# Designing a minibinder against gamma-interferon-inducible lysosomal thiol reductase

One leucine stood out on the target, gamma-interferon-inducible lysosomal thiol reductase: side chains from both the first and second helices of the starting 86-residue minibinder converged on it. All structures and binding effects here are model predictions, and experiments might show something different.

Target sequence: EAVSLELYAESLCPGCRAFTTGQLYGTWLLLGDIMNVTLVPYGNAQEKHDGDKWVFTCQHGPNECLGNLLQACLIHYLPNNADHVPIIYCMEAAENPVSAASQCAALLAPTLNWQQVETCANGTLGNQLMHSNAQLTDALNPPHKYVPWIVFNGAHTEEIQNKAMEALLPMVCSAYKGELPAACGKLTHCLKRKCKLCVDA

Starting binder: SDEEAEKFLDKVERFLEQYEKIVKLVGRDPGSRTKRPFSFAYALMKFMLDILKKFEKEDLSPAVKKRIKRAIKRLEYYIEAYEKSQ

Here is the predicted structure of the unmutated complex.
Amino acid sequence: EAVSLELYAESLCPGCRAFTTGQLYGTWLLLGDIMNVTLVPYGNAQEKHDGDKWVFTCQHGPNECLGNLLQACLIHYLPNNADHVPIIYCMEAAENPVSAASQCAALLAPTLNWQQVETCANGTLGNQLMHSNAQLTDALNPPHKYVPWIVFNGAHTEEIQNKAMEALLPMVCSAYKGELPAACGKLTHCLKRKCKLCVDA
Amino acid sequence: SDEEAEKFLDKVERFLEQYEKIVKLVGRDPGSRTKRPFSFAYALMKFMLDILKKFEKEDLSPAVKKRIKRAIKRLEYYIEAYEKSQ
């Protein structure tokens, strides 16, 4: 059974960006066939109902809200990890995730209709998707106290959080019950020595 | 085995294709002064290189060994470029 990793994050948080471009991307690239990644952009945002829509206030300003919306819409139209994870990695690696989004999508998913994603992010669909992310985030038990917030195989503990931030790849290898990919089998020396990939977050 | 090696090679080749595109877009290629966001890519490339070199020592088919050598050469190119830029 695949290892489940849920990341509750926000688009402009330095810690979230570091985790996404570091531990998450590298681990998913090597171990994606034994893990399911669920990205939930919302983080420390707030929402209030205003007529027929939700109004969001984001920790790092309106640009973070737009980045969250773009990511939610990308995941909606490209639901497989192999399709959306590289694009979100590209956004988080760029100087400005929001302004890079269309270029990242064009490079990594050239058949995606970018206008459709923009319409989603600025319209009713994106509004509903972000509210759904707000509901998922607000339903966390225990309640999240910071971002990035990691739920690993349905659980969040400080031990889980710290281990994921330091060395996600060996954590996934250790949790998987089936036949391990080559990256897990040939990592033994690296794990013991906490090599650069395994420990730098 | 050939199957294990081929699965790993698929991941390396996909990474290299995506990495080349992303570096050009974000302006942080291996020869650039601004390498900090891509320090994890360097570590990942060195990790993949190590694994490929271990596969190279196994009794694998000539076709798979050819793919391994090609991937090693591509990884070494980017690794060396990054190290020279430091």

That leucine was the target's Leu30, surrounded by the binder's Phe8, Lys11, Leu44, Phe47 and Met48. Every mutation below was made in the binder, and each design was compared with the parent sequence, meaning the best one up to that point.

## The hydrophobic faces of helices 1 and 2

Ile22→Val shortened a helix 1 side chain that rested on the target's Tyr89, Cys90 and Leu108. The mutation was predicted to be harmless, but with no gain the parent sequence stayed. Valine kept Tyr89 and Cys90 and lost Leu108 as the binder shifted, suggesting that the extra methyl group was dispensable.

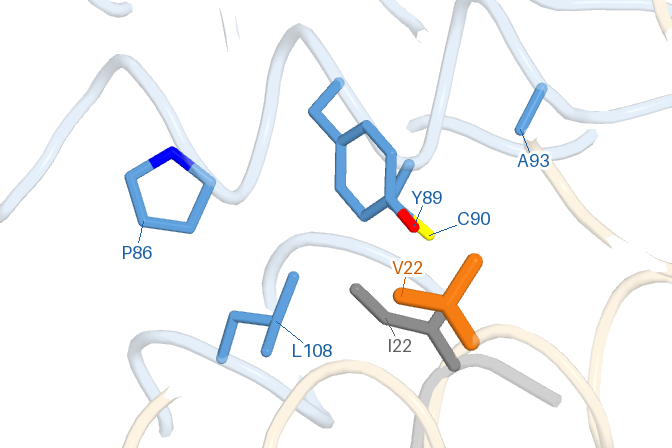
Ile22→Val, with the old side chain in gray, the new one in orange, and target residues including Tyr89, Cys90 and Leu108 in blue. These views use one predicted model apiece and draw its polar contacts as dashes; the description keeps to bonds found in a majority of the models.

On helix 2, Phe47→Ile replaced a ring lying against the target's Leu30 and Leu187. By the model, binding was about as likely as before, and the mutation was not kept. The binder moved, and isoleucine only grazed target Leu30 and Leu169, so close aromatic packing here appeared optional.

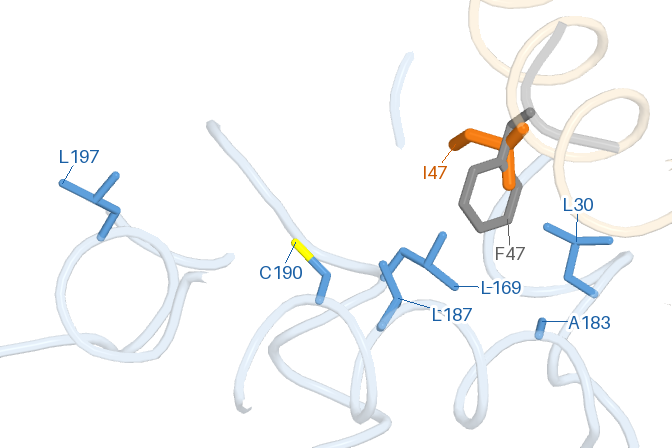
Phe47→Ile near the target's Leu30, Leu169 and Leu187.

Leu25→Ser + Arg28→Lys changed a helix 1 leucine touching the target's Gln103, Cys104 and Leu107, along with a loop arginine that had no lasting partner. The pair was predicted to be very harmful and was dropped. The model could no longer place the binder with confidence. Losing hydrophobic packing to a small polar serine seems the likelier cause, although neither mutation was tried alone.

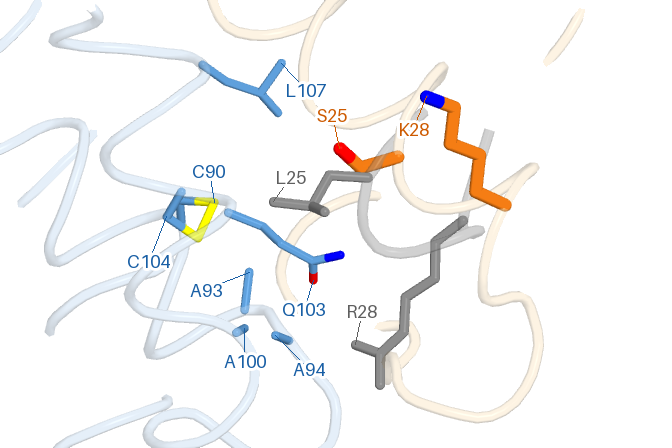
Leu25→Ser + Arg28→Lys, overlaid on the parent's pose, with target Ala94, Gln103, Cys104 and Leu107.

## Along helix 2 and across to helix 1

Phe40→Asp put a short acid on helix 2, where the ring had only brushed the target's Thr21. This design was much more likely to bind, by the model, and became the parent sequence. Asp40 nestled against target Thr21 and Gly22, hydrogen bonding to Thr21 and to the Gly22 backbone, while binder Val26 gained contact with target Ala93. A poorly used hydrophobic group had probably given way to one that matched the polar groups on this helix surface.

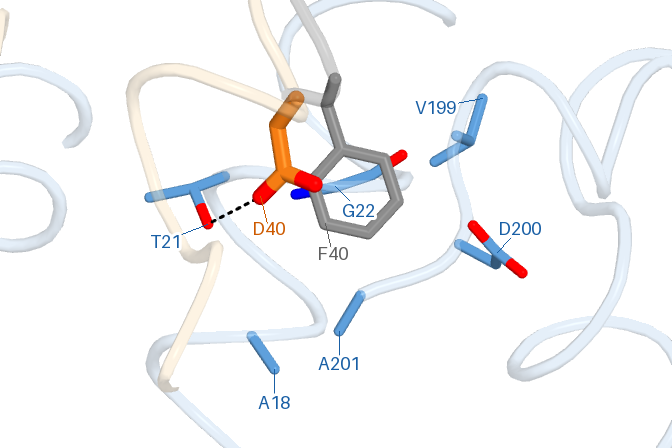
Phe40→Asp beside the target's Ala18, Thr21 and Gly22.

Ser39→Val + Lys54→Leu made two helix 2 positions hydrophobic. Ser39 had no regular contact, and Lys54 scarcely reached the target's Lys186 and His189. The model judged this design less likely to bind, and it was set aside. Leu54 now leaned on both target residues while Val39 stayed clear, so the contacts did not explain the loss.

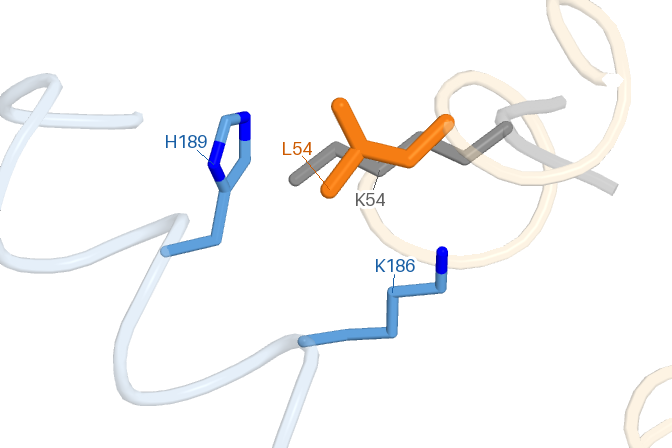
Lys54→Leu with the target's Lys186 and His189.

Lys11→Trp + Asp40→Glu altered polar contacts on both helices. Lys11, on helix 1, had lain against target Leu30, hydrogen bonded to its backbone and formed a salt bridge with target Asp33, while Asp40 held target Thr21 and Gly22. Binding became far less likely, by the model, and both mutations were discarded. No reliable binding arrangement emerged. Tryptophan cannot form a salt bridge and glutamate may overreach aspartate's hydrogen bonds, so either or both could have been responsible.

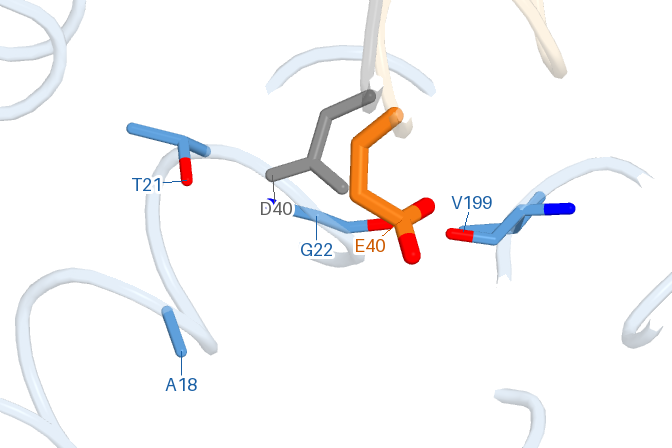
Asp40→Glu, overlaid on the parent's pose, near target Ala18, Thr21 and Gly22.

In Ser39→Thr + Leu44→Tyr, both on helix 2, the serine had no steady partner and the leucine covered the target's Tyr25, Gly26 and Leu30. The combination was predicted to be harmful and went no further. Thr39 remained unengaged. Tyr44 touched target Gly26, Leu30 and Leu169 and hydrogen bonded to Thr27 and the Gln23 backbone, but left Tyr25. Binder Val26 also lost target Ala93. The new hydrogen bonds may not have repaid the disturbed packing.

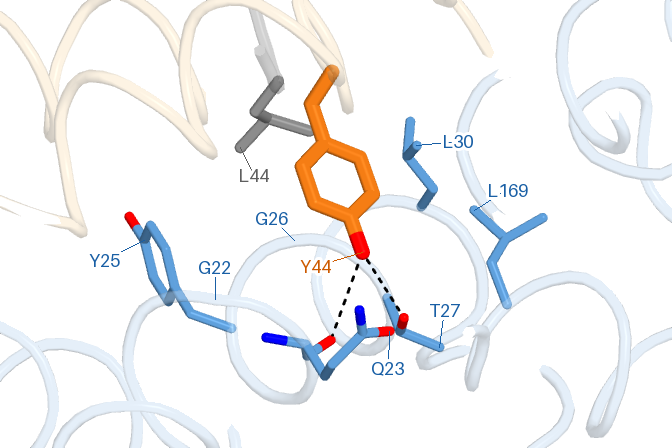
Leu44→Tyr among the target's Gln23, Tyr25, Gly26, Thr27 and Leu30.

Ser39→Arg + Tyr42→Arg added positive charge at two helix 2 positions with no persistent target contact. This left the design less likely to bind, by the model, and the parent sequence stood. Neither arginine found a partner, so the contacts offered no explanation. An effect on the binder's own fold or charge is possible.

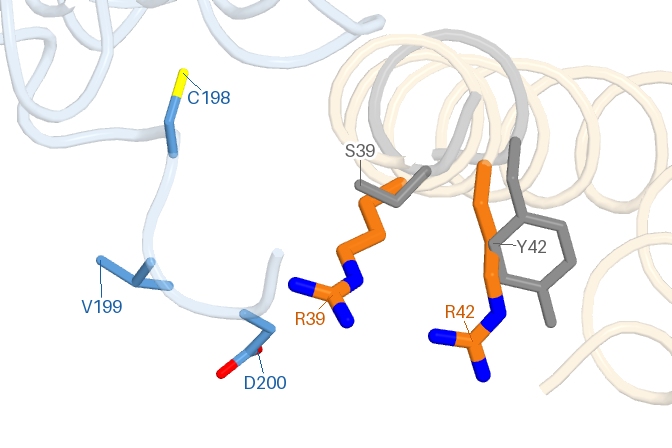
Ser39→Arg + Tyr42→Arg with the target's Cys198, Val199 and Asp200.

Gln18→Arg lengthened a helix 1 side chain that sat against the target's Pro86 and Leu108. It was predicted to be harmful and was not retained. Arginine touched the same residues, but binder Val26 lost target Ala93, and binder Asp40 lost its packing against target Thr21. Fitting a long cation beside this nonpolar patch may have loosened the interface elsewhere.

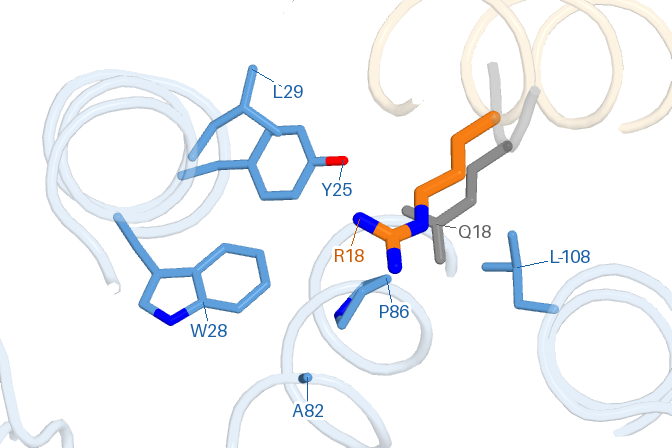
Gln18→Arg near the target's Tyr25, Pro86 and Leu108.

## The ends of helix 2 and the charged rim

Ile51→Glu placed an acid late in helix 2, where isoleucine met the target's Ala183 and Lys186. The model rated the design much less likely to bind, and it was rejected. Glu51 made only a glancing contact with target Ala182 and no salt bridge to Lys186. Binder Met48 came off target Leu30, and binder Val26 off target Ala93. The position apparently needed nonpolar packing, despite the nearby lysine.

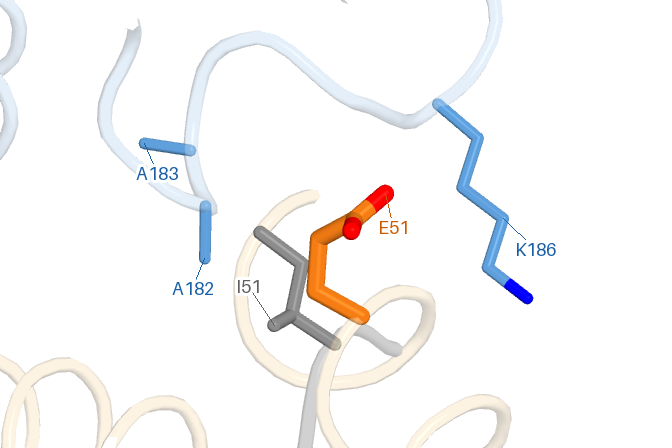
Ile51→Glu beside the target's Ala182, Ala183 and Lys186.

Pro37→Ala + Ile51→Met changed an early helix 2 proline touching target Ala93 and the same isoleucine against target Ala183 and Lys186. Together they were predicted to be helpful, and they joined Asp40 in the new parent sequence. Ala37 reached target Thr21 as well as Ala93, and Met51 settled on target Ala182.

The binder also shifted, so that its Lys21 hydrogen bonded to the target's Leu107 backbone, and its Gly31 and Ser32 backbones to the target's Glu95. Removing proline may have relaxed the start of the helix, or flexible methionine may have allowed the move. Neither mutation can take the credit alone.

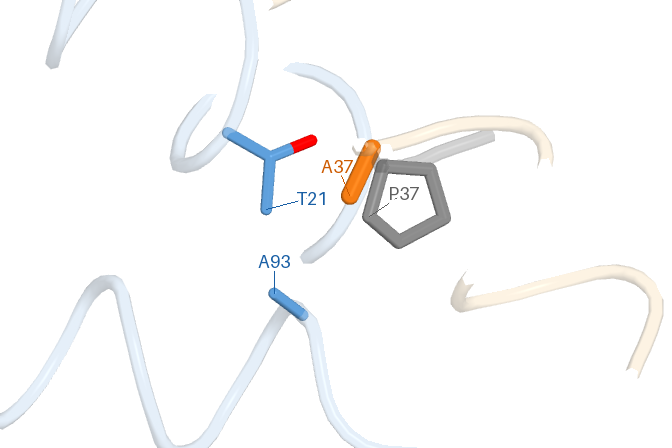
Pro37→Ala with the target's Thr21 and Ala93.

Lys11→Tyr + Lys54→Trp exchanged two lysines for aromatics. Lys11 had held the target's Leu30 and Asp33, whereas Lys54 had no stable contact. Predicted to be harmful, the pair was left behind. Trp54 stayed unengaged, and Tyr11 touched both target residues and hydrogen bonded to Asp33, but the salt bridge and the bond to the Leu30 backbone were gone, a plausible cause of the decline. Binder Gln18 gained a hydrogen bond to target Tyr25, while binder Leu44 lost target Tyr25 and Leu29, and binder Arg33 lost its backbone bond to target Glu95.

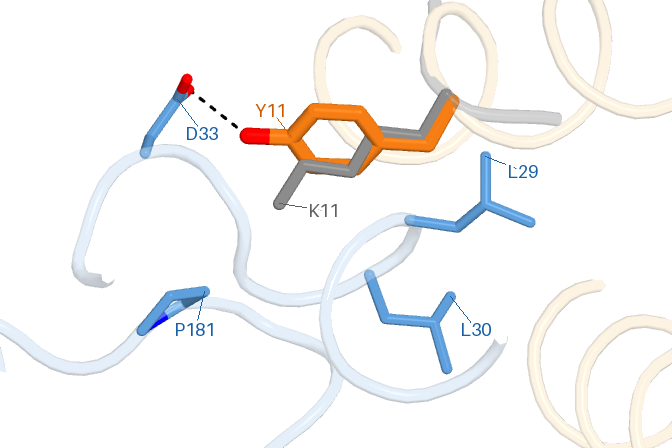
Lys11→Tyr near the target's Leu29, Leu30 and Asp33.

Ala37→Ser added a hydroxyl to the residue between the target's Thr21 and Ala93. The predicted chance of binding hardly moved, so alanine stayed. Serine hydrogen bonded to the Ala93 backbone, but binder Thr34 lost its own bond to that backbone. One bond seems to have replaced another, and added packing around target Ala93 and Glu95 brought no clear benefit.

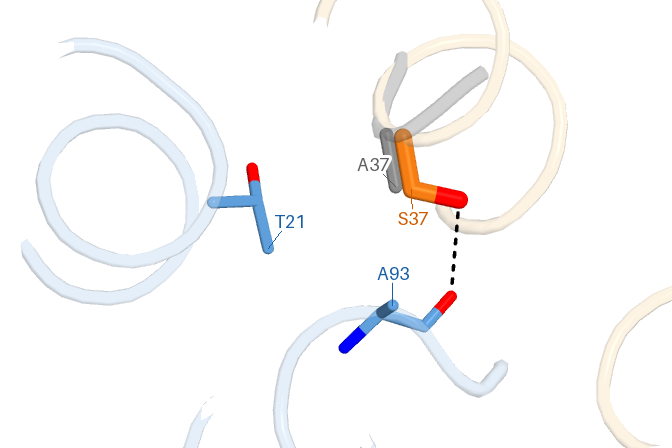
Ala37→Ser with the target's Thr21 and Ala93.

Arg33→Asp + Arg36→Gln changed the charge at the start of helix 2. Arg33 had touched the target's like-charged Arg17 and also Glu95, which its backbone hydrogen bonded, while Arg36 lay near target Arg193. The pair was predicted to be harmless but no better, and was not adopted. Asp33 formed a salt bridge with Arg17 but sat close to Glu95, and Gln36 had no steady partner. With both charges on the target here, the reversal probably traded one repulsion for another.

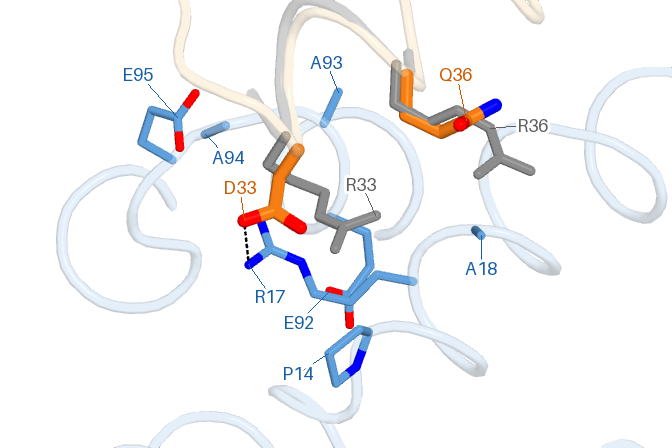
Arg33→Asp + Arg36→Gln near the target's Arg17, Glu92 and Glu95.

Arg36→Gln alone removed the positive charge near target Arg193. By the model, binding was neither more nor less likely, and the parent sequence remained. Glutamine made no lasting contact, though binder Arg33 gained a hydrogen bond to target Thr21. The repulsion was presumably weak, as it often is between exposed, mobile side chains.

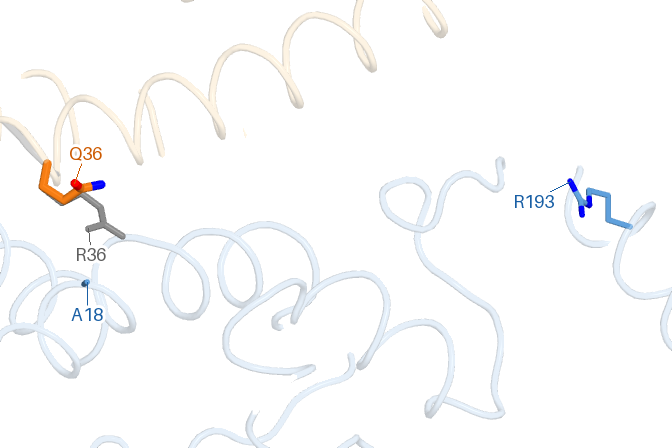
Arg36→Gln with the target's Ala18 and Arg193.

## The helix 1 patch and the periphery

Leu25→Val put a smaller hydrophobic residue against the target's Gln103, Cys104 and Leu107. The model found it harmless, with no advantage to carry forward. Valine kept Gln103 and Cys104 and exchanged Leu107 for target Cys90 and Ala100, amid mixed gains and losses elsewhere. Set beside the serine design, this suggested that nonpolar character mattered more here than exact size.

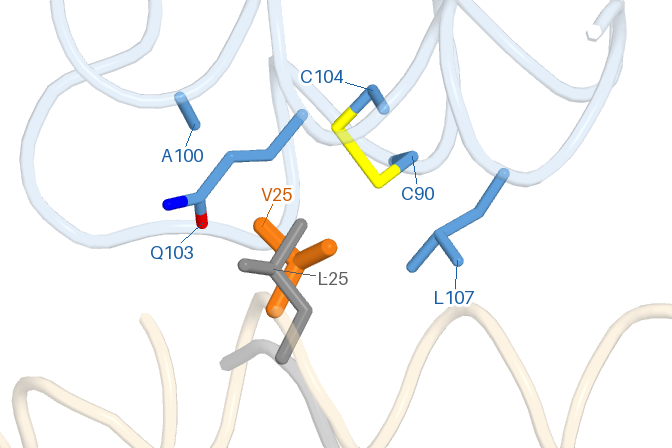
Leu25→Val among the target's Cys90, Ala100, Gln103, Cys104 and Leu107.

Ala43→Ser + Asp50→Glu modified helix 2, where the alanine just skimmed target Leu191 and the aspartate had no consistent contact. The design was about as likely to bind as its parent, by the model, and did not replace it. Neither new residue engaged the target, consistent with both positions being peripheral.

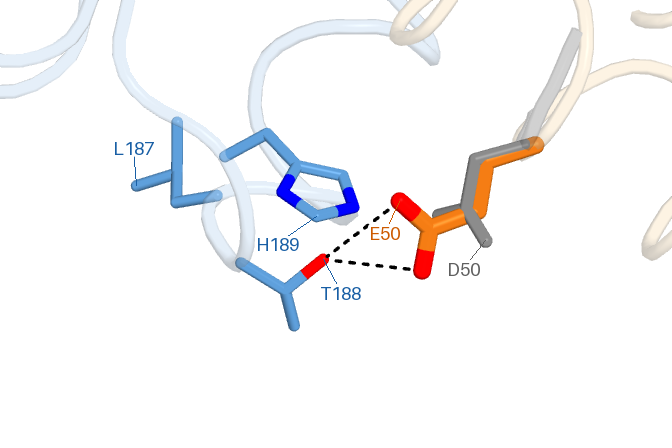
Asp50→Glu with the target's Leu187, Thr188 and His189.

Gln18→Asp + Arg74→Lys changed the glutamine on target Pro86 and Leu108, plus a helix 3 arginine outside the interface. These mutations were predicted to be harmless, and the parent sequence was retained. Asp18 kept only Leu108, and Lys74 stayed out of contact. Binder Lys11 lost its bond to the target's Leu30 backbone, and binder Leu44 lost target Leu29. Position 18 seemed to accept a short acid more readily than a long base.

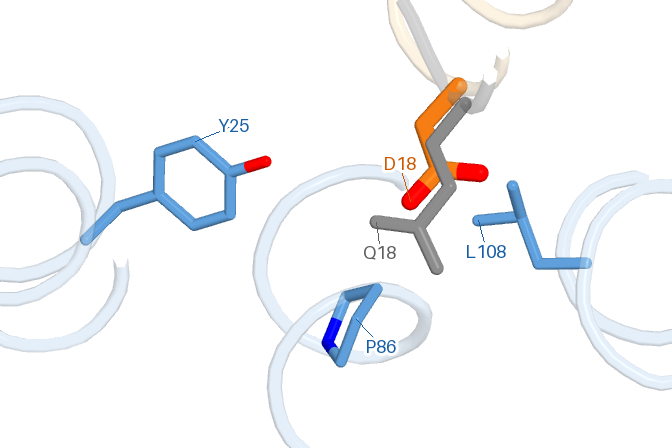
Gln18→Asp near the target's Tyr25, Pro86 and Leu108.

## The whole interface

The best design overall carried Pro37→Ala + Phe40→Asp + Ile51→Met and was far more likely to bind than the starting binder, by the model.

Final binder: SDEEAEKFLDKVERFLEQYEKIVKLVGRDPGSRTKRAFSDAYALMKFMLDMLKKFEKEDLSPAVKKRIKRAIKRLEYYIEAYEKSQ

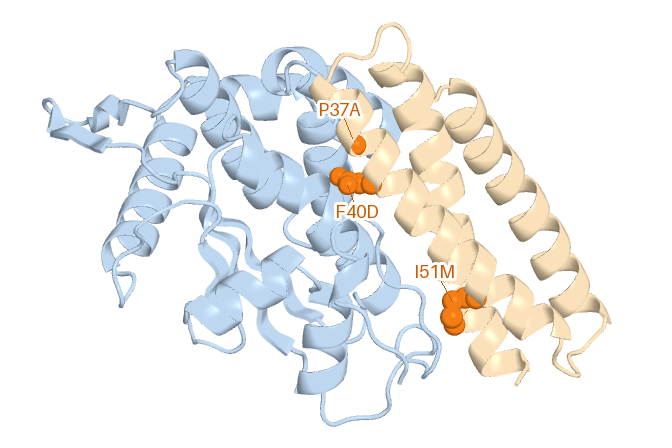
The final complex, with the target in pale blue, the binder in pale orange, and the side chains changed from the start as orange spheres.

The predictions favor a binder that covers two hydrophobic patches. Binder Phe8, Phe15, Leu44 and Phe47 covered the target's Tyr25, Leu29 and Leu30 region, while binder Ile22 and Leu25 covered the surface around target Tyr89, Cys90, Leu107 and Leu108. Smaller nonpolar residues were tolerated at binder positions 22, 25 and 47, and position 51 favored a nonpolar side chain near target Ala182.

Around that packing, the model favors well-placed polar contacts. The clearest was aspartate at binder position 40, facing target Thr21 and Gly22. The best design also paired its Lys11 with target Asp33, had a small residue at 37, and presented the backbone at the start of helix 2 to target Glu95.

The predictions argue directly against glutamate at binder position 51 and arginine at 18. Evidence from paired mutations, which is less certain, also cautions against serine at 25, aromatics at 11, glutamate at 40, tyrosine at 44, and replacing Ser39, Tyr42 or Lys54. A new hydrogen bond or salt bridge was no guarantee of better predicted binding, so each is worth weighing against the contacts it displaces.